Designing a minibinder against a Streptococcus replication-relaxation family protein

The target is a replication-relaxation family protein from Streptococcus: MKWNQLTTQDIQILYFLNQARYATTSQLARLFYSDSDKPETAIRRANFTTQRLLKAGLVSHLKRRIGGVRKGSASYVWQITFQGLKLLKSQDETIALRYKNHYEPSQHHVEHTLAVTEIFV

The starting binder is: MSEERRYRRIMRAIRFLLKQLERLIRRSKKFTEEERREIERLYRELKEIMRDLRKNASEEEMDRVTDELAKIFRSVLNLQTAVLKRRSQ

Folding the sequences together gives this model.
Amino acid sequence: MKWNQLTTQDIQILYFLNQARYATTSQLARLFYSDSDKPETAIRRANFTTQRLLKAGLVSHLKRRIGGVRKGSASYVWQITFQGLKLLKSQDETIALRYKNHYEPSQHHVEHTLAVTEIFV
Amino acid sequence: MSEERRYRRIMRAIRFLLKQLERLIRRSKKFTEEERREIERLYRELKEIMRDLRKNASEEEMDRVTDELAKIFRSVLNLQTAVLKRRSQ
Repeated sequence: MKWNQLTTQDIQILYFLNQARYATTSQLARLFYSDSDKPETAIRRANFTTQRLLKAGLVSHLKRRIGGVRKGSASYVWQITFQGLKLLKSQDETIALRYKNHYEPSQHHVEHTLAVTEIFV
Repeated sequence: MSEERRYRRIMRAIRFLLKQLERLIRRSKKFTEEERREIERLYRELKEIMRDLRKNASEEEMDRVTDELAKIFRSVLNLQTAVLKRRSQ
């Protein structure tokens, strides 16, 4: 997928995921699709976007949902991929490329990160 | 106990936003004068919130601060992408 095929919100989602590390589909819906008539519409729009970006290789989700809190189908946890970072850097030289780090995130780390993200939604 | 946990999460969110604003300040040449003033205003506002918010603040005050942080977050995100969306005129 090329830069000119991304919407403004696609670009903002990629920037947010680069900075915050993780966000659920529900959080992305509330952050970026709050202009929807209904919360269900916002979730549907976020699902559509994340699937499109996933198919393009720009985002990925954790294989498992985060335990301890049930969120239904909106509980996928998203992150930006290295390919997504390269695309951002192609247009913004200030983006730091980070290779796959040796540290795999624990469930507690991911949950803490998502709780901080929740402050903004 | 849960009040202290909420306080810590709010403080981490403030530090997240401050970090993003510091990055924008280092790139000030890419922004208009109005954008630079907005970046500084947001930075000052966050510093004041961080200074003034107490661990024992009421739930209402915590809610108000959270609403303000959400608004600041949107402003920061728009500033971060403004250069990329700016059309050559």

All structures and effects on binding here are computed predictions, not measurements.

Problem: How does Q20L/Q80P change affinity for the target?

Solution: It probably lowers it sharply, so the starting design remains the current lead. Binder Gln20, on helix 1, rests against target Gln19, and binder Gln80, on helix 3, hydrogen-bonds to the same residue. The mutant cannot be placed reliably on the target. Losing both amides may matter, and proline may also distort helix 3.

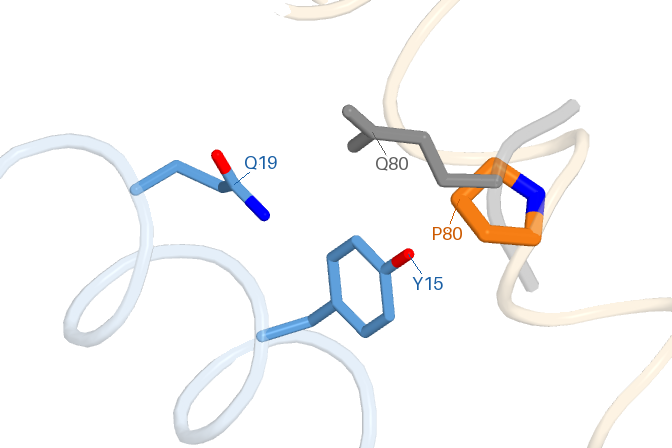
Q80P is shown near target Tyr15 and Gln19, with the old side chain gray, the new one orange and target residues blue. Throughout, dashed lines are the polar contacts of just the one model drawn; the description keeps to bonds found in a majority of the models.

Problem: Which binds more tightly, the R12K/A13E mutant or the current lead?

Solution: The lead is predicted to, by far, and stays. Its Arg12 hydrogen-bonds to target His112 and touches Val116, while its Ala13 sits against target Ile119 and Phe120. No trustworthy binding arrangement emerges for the mutant. Glutamate's charge plausibly suits that nonpolar patch poorly, though lysine could share the blame.

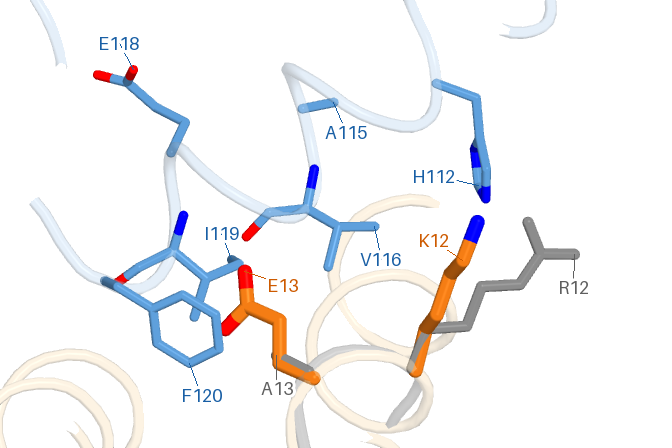
R12K/A13E is overlaid on the earlier pose, near target His112, Val116, Ile119 and Phe120.

Problem: Is the A70K mutant predicted to be the better binder?

Solution: Yes, and it becomes the current lead. On binder helix 3, Ala70 touches only target Phe120. Lysine keeps that contact, reaches target Val121 and hydrogen-bonds to its backbone. This added bond may help outweigh the contacts that binder Thr66 and Leu69 lose with target Ile119.

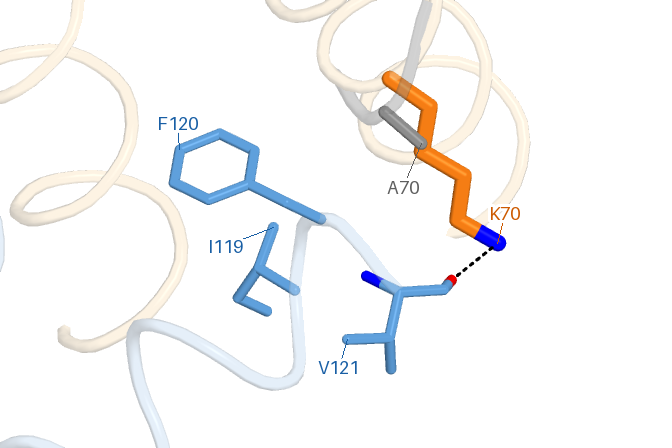
A70K is shown with target Ile119, Phe120 and Val121.

Problem: Would swapping the current lead for the K70R/R87Y mutant improve binding?

Solution: No, the predicted change is lateral, and the lead stays. Binder Arg70 still touches target Phe120 and bonds to the backbone of Ile119 and Val121, apparently doing lysine's job. Binder Tyr87 gives up arginine's hydrogen bond to the target Gln91 backbone, with no evident net cost.

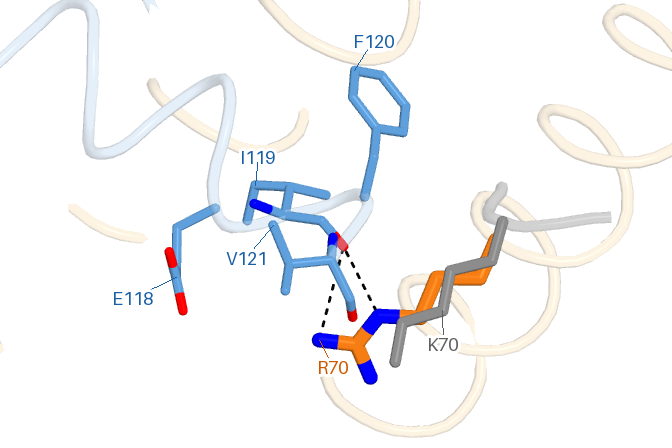
K70R is shown with target Glu118 through Val121.

Problem: How does L77Q/L84V change affinity?

Solution: It probably raises it, and both mutations are carried forward. Binder residue 77 keeps target Phe32 but lets go of Gln12. The smaller binder Val84 stays on target Trp3 and trades Tyr15 and Gln91 for Ile11, while binder Phe73 gains target Phe32. Helix 3 may fit these hydrophobic residues better, but neither mutation can be credited alone.

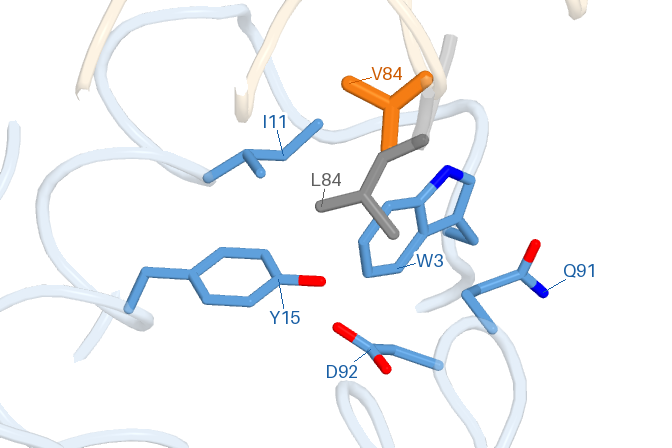
L84V is shown with target Trp3, Ile11, Tyr15 and Gln91.

Problem: Which binds more tightly, the K19L mutant or the current lead?

Solution: Neither; they are predicted to be equivalent, so binder Lys19 stays. Neither side chain makes a lasting contact with the target, which may be why removing the charge matters little.

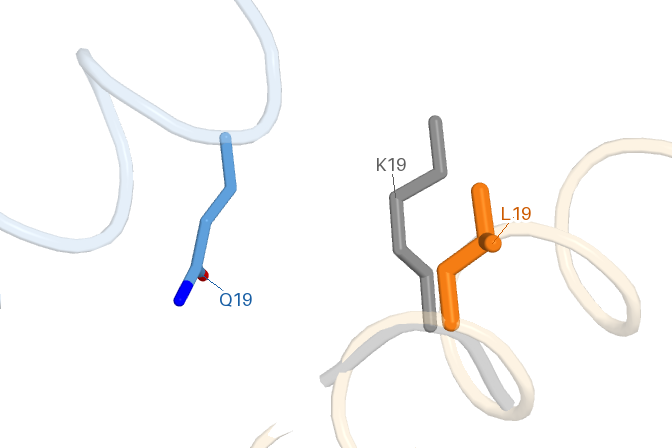
Binder mutation K19L is shown with target Gln19.

Problem: Is the R9G/Q20W/R26V mutant predicted to be the better binder?

Solution: No, it is predicted to be worse and is dropped. Binder Arg9 lies against target Ala115, whereas glycine only grazes Ile119 and may loosen the helix. Binder Trp20 still touches target Gln19 but lacks the hydrogen bond that glutamine makes in the current lead. Binder residue 26 has no stable contact either way. The first two mutations are the likelier, though unproven, causes.

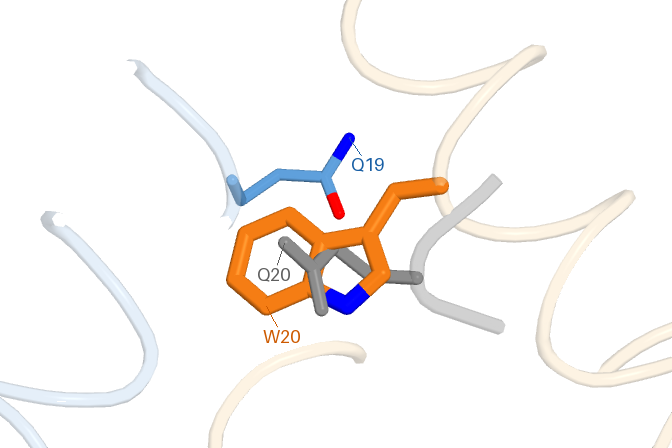
Q20W is shown with target Gln19.

Problem: Would adopting L17V improve on the current lead?

Solution: No, binding is expected to be similar, so binder Leu17 stays. Both leucine and valine touch target Phe120, suggesting that a smaller hydrophobic side chain is enough here.

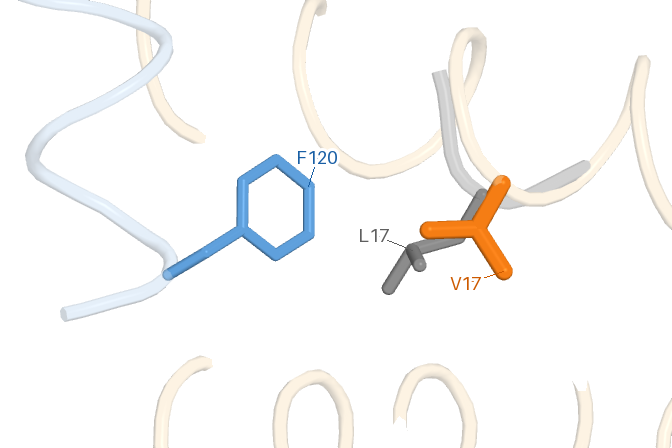
L17V is shown with target Phe120.

Problem: What does N78T do to affinity?

Solution: It probably leaves it unchanged, and the lead stands. Binder Asn78 hydrogen-bonds to target Gln12 in the starting design but only brushes it in the current lead. Threonine has no persistent contact, but there seems to be little left to lose.

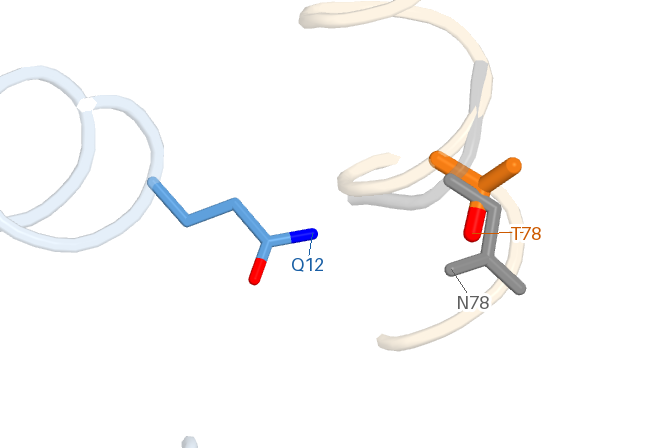
N78T is shown with target Gln12.

Problem: Between the K70S mutant and the current lead, which binds more tightly?

Solution: They are modelled as equivalent, and binder Lys70 is retained. Lysine touches target Phe120 and bonds to the Val121 backbone, while serine bonds to the Phe120 backbone instead. Since lysine, arginine and serine all serve, hydrogen bonding to this stretch of backbone may matter more than length or charge.

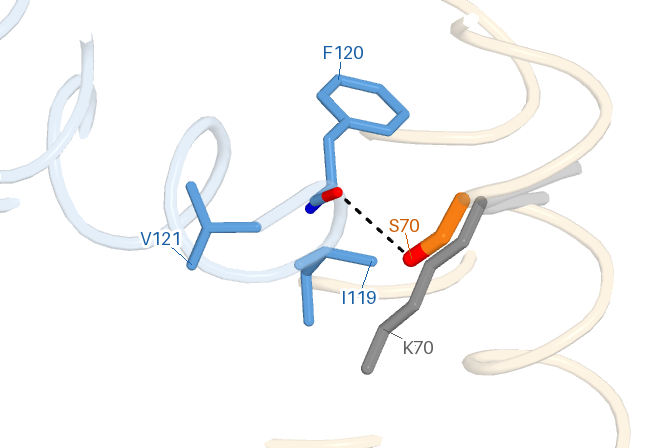
K70S is shown with target Ile119, Phe120 and Val121.

Problem: Is the L69Y mutant predicted to bind better?

Solution: No, it is predicted to be far worse and is discarded. Binder Leu69 only skims target Ile119 and Phe120. Tyrosine presses against Phe120, but the binder's Phe16 loses its contacts with the target's Phe16, Gln19 and Ala20. The added bulk may shift helix 1 out of place, so a local gain comes with a larger loss elsewhere.

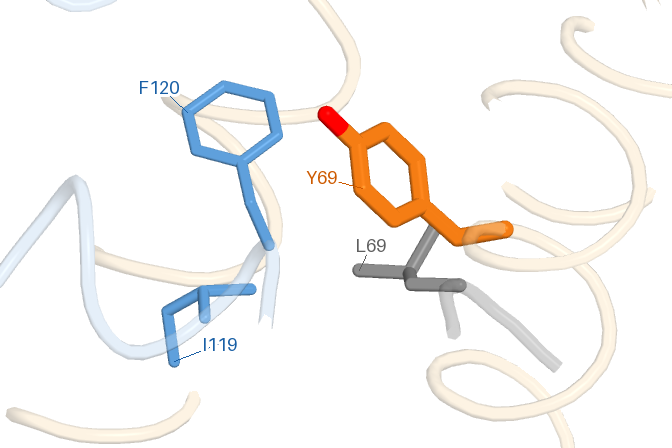
L69Y is shown with target Ile119 and Phe120.

Problem: Would switching to the R9E/F16E mutant improve binding?

Solution: No, it is a predicted setback, and the lead stays. Binder Glu9 keeps target Ala115 and adds Val116. Binder Glu16, however, holds none of the ring's contacts with target Phe16, Gln19, Ala20 and Phe120. Replacing an aromatic with a charge on this largely nonpolar surface is the likelier cause, although it is not tested alone.

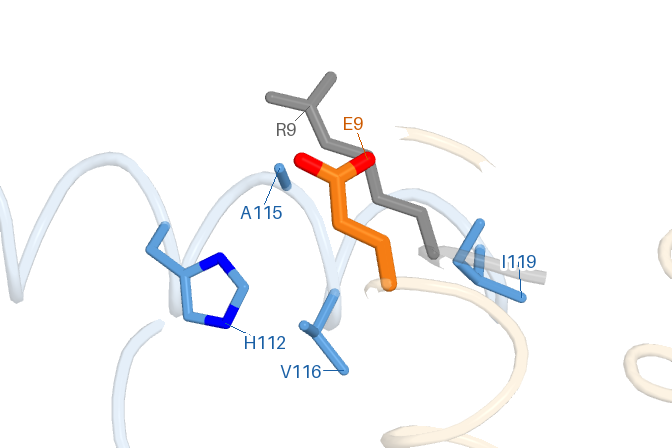
R9E is shown with target His112, Ala115, Val116 and Ile119.

Problem: How does K19R change affinity?

Solution: It probably makes no difference, so the lead is kept. Like lysine and leucine, arginine at binder position 19 finds no regular partner on the target, and the position appears tolerant.

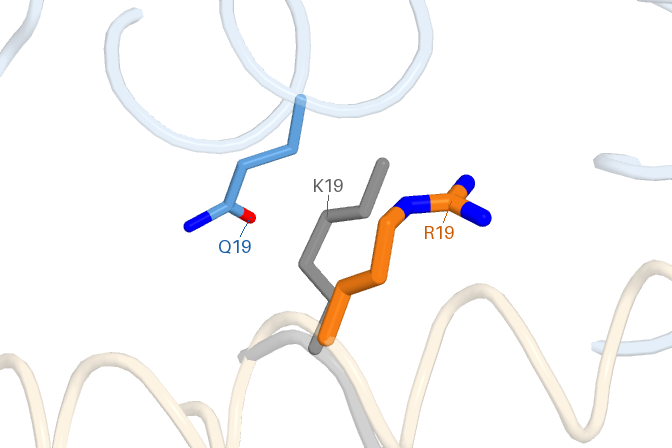
Binder mutation K19R is shown with target Gln19.

Problem: Which binds more tightly, the Q20E/Q80N/T81M mutant or the current lead?

Solution: The mutant is predicted to, and it takes over as the lead. Binder Glu20 preserves the hydrogen bond to target Gln19, and binder Asn80 settles against target Tyr15, which glutamine scarcely reaches. Binder Met81 gives up threonine's hydrogen bond to target Gln12 but lies across Thr8, Ile11 and Gln12. Fuller packing may explain the gain, even as binder Val84 leaves target Trp3, but the credit belongs to the set.

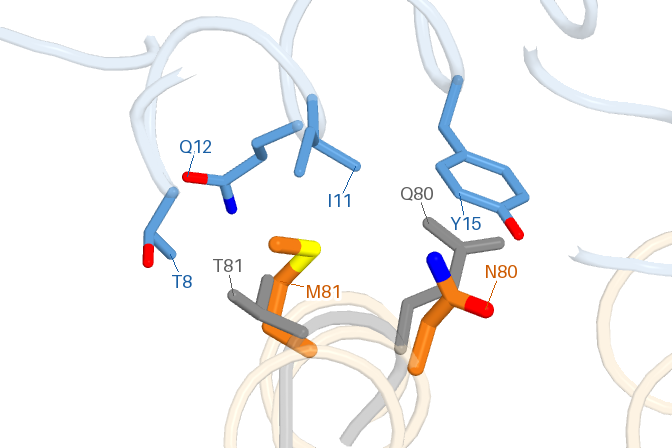
Q80N/T81M is shown with target Thr8, Ile11, Gln12 and Tyr15.

Problem: Is the A13I/F16I/L69F mutant predicted to be the better binder?

Solution: No, it is predicted to be worse and is set aside. Binder Ile13 meets target Ile119 and Phe120, just as alanine does. Binder Ile16 keeps target Phe120 but loses Phe16, Gln19 and Ala20, and binder Phe69 lacks even leucine's faint contacts. Hydrophobicity may not replace a broad ring at position 16, though extra bulk at 13 or 69 could also hurt.

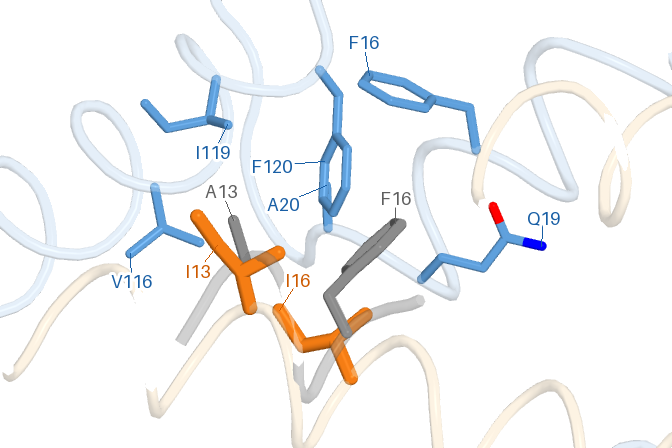
A13I/F16I is shown with target Phe16, Gln19, Ala20, Ile119 and Phe120.

Problem: Would replacing the current lead with the R27H mutant improve binding?

Solution: No, a setback is predicted, and binder Arg27 stays. Arginine touches target Thr94 and forms a salt bridge with Asp92 in the same loop. Histidine keeps only Thr94, and binder Arg23 also loses its salt bridge to Asp92. A shorter, mostly neutral side chain probably suits this acidic loop less well, despite a new salt bridge from binder Lys30 to target Glu93.

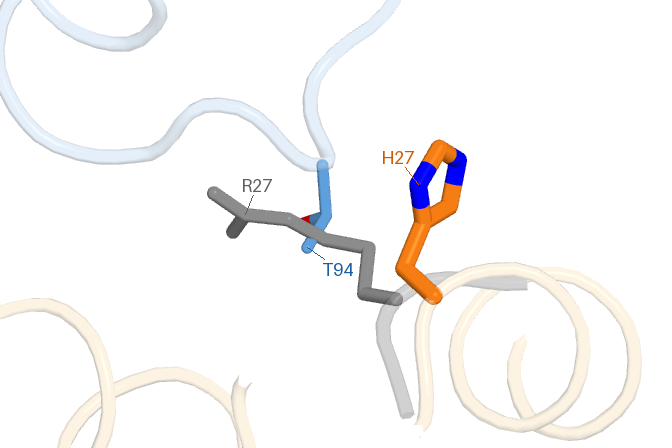
R27H is shown with target Thr94, with the earlier binder overlaid on the new pose.

The best design overall carries Q20E/A70K/L77Q/Q80N/T81M/L84V and is predicted to bind far better than the start, with a confidently modelled interface. Its sequence is: MSEERRYRRIMRAIRFLLKELERLIRRSKKFTEEERREIERLYRELKEIMRDLRKNASEEEMDRVTDELKKIFRSVQNLNMAVVKRRSQ

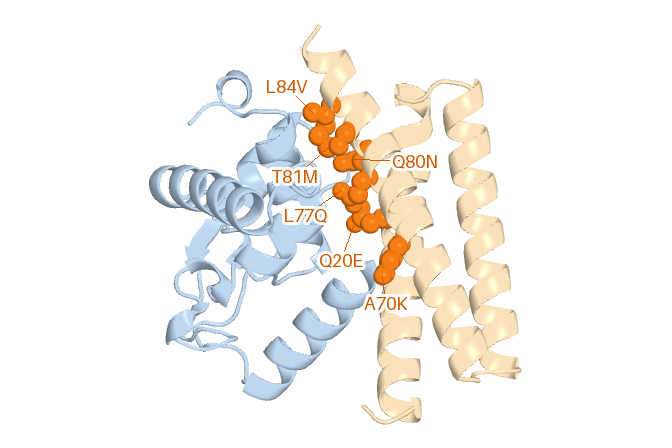
The final complex is shown with the target pale blue, the binder pale orange and side chains that differ from the start as orange spheres.

Against this target, the predictions favor a hydrophobic center around target Phe120. The binder supplies a small Ala13, aromatic Phe16 and Phe73, and leucine or valine at 17. Polar contacts flank this center: binder Arg12 bonds to target His112, a hydrogen-bonding side chain at binder 20 meets target Gln19, and binder Arg23 and Arg27 pair with target Asp92.

On binder helix 3, the predictions favor a hydrogen-bond donor at 70, within reach of the target backbone around Phe120, although that bond is absent from the final model. They also favor binder Gln77 with Val84, and Asn80 and Met81 together with Glu20, which leaves the helix covering target Thr8, Ile11, Gln12 and Tyr15. Binder positions 19 and 78 appear tolerant. The predictions argue directly against tyrosine at binder 69 and histidine at 27. From combined mutations only, they also caution against proline at 80, a charge at 13, loss of the ring at 16, and glycine at 9 with tryptophan at 20.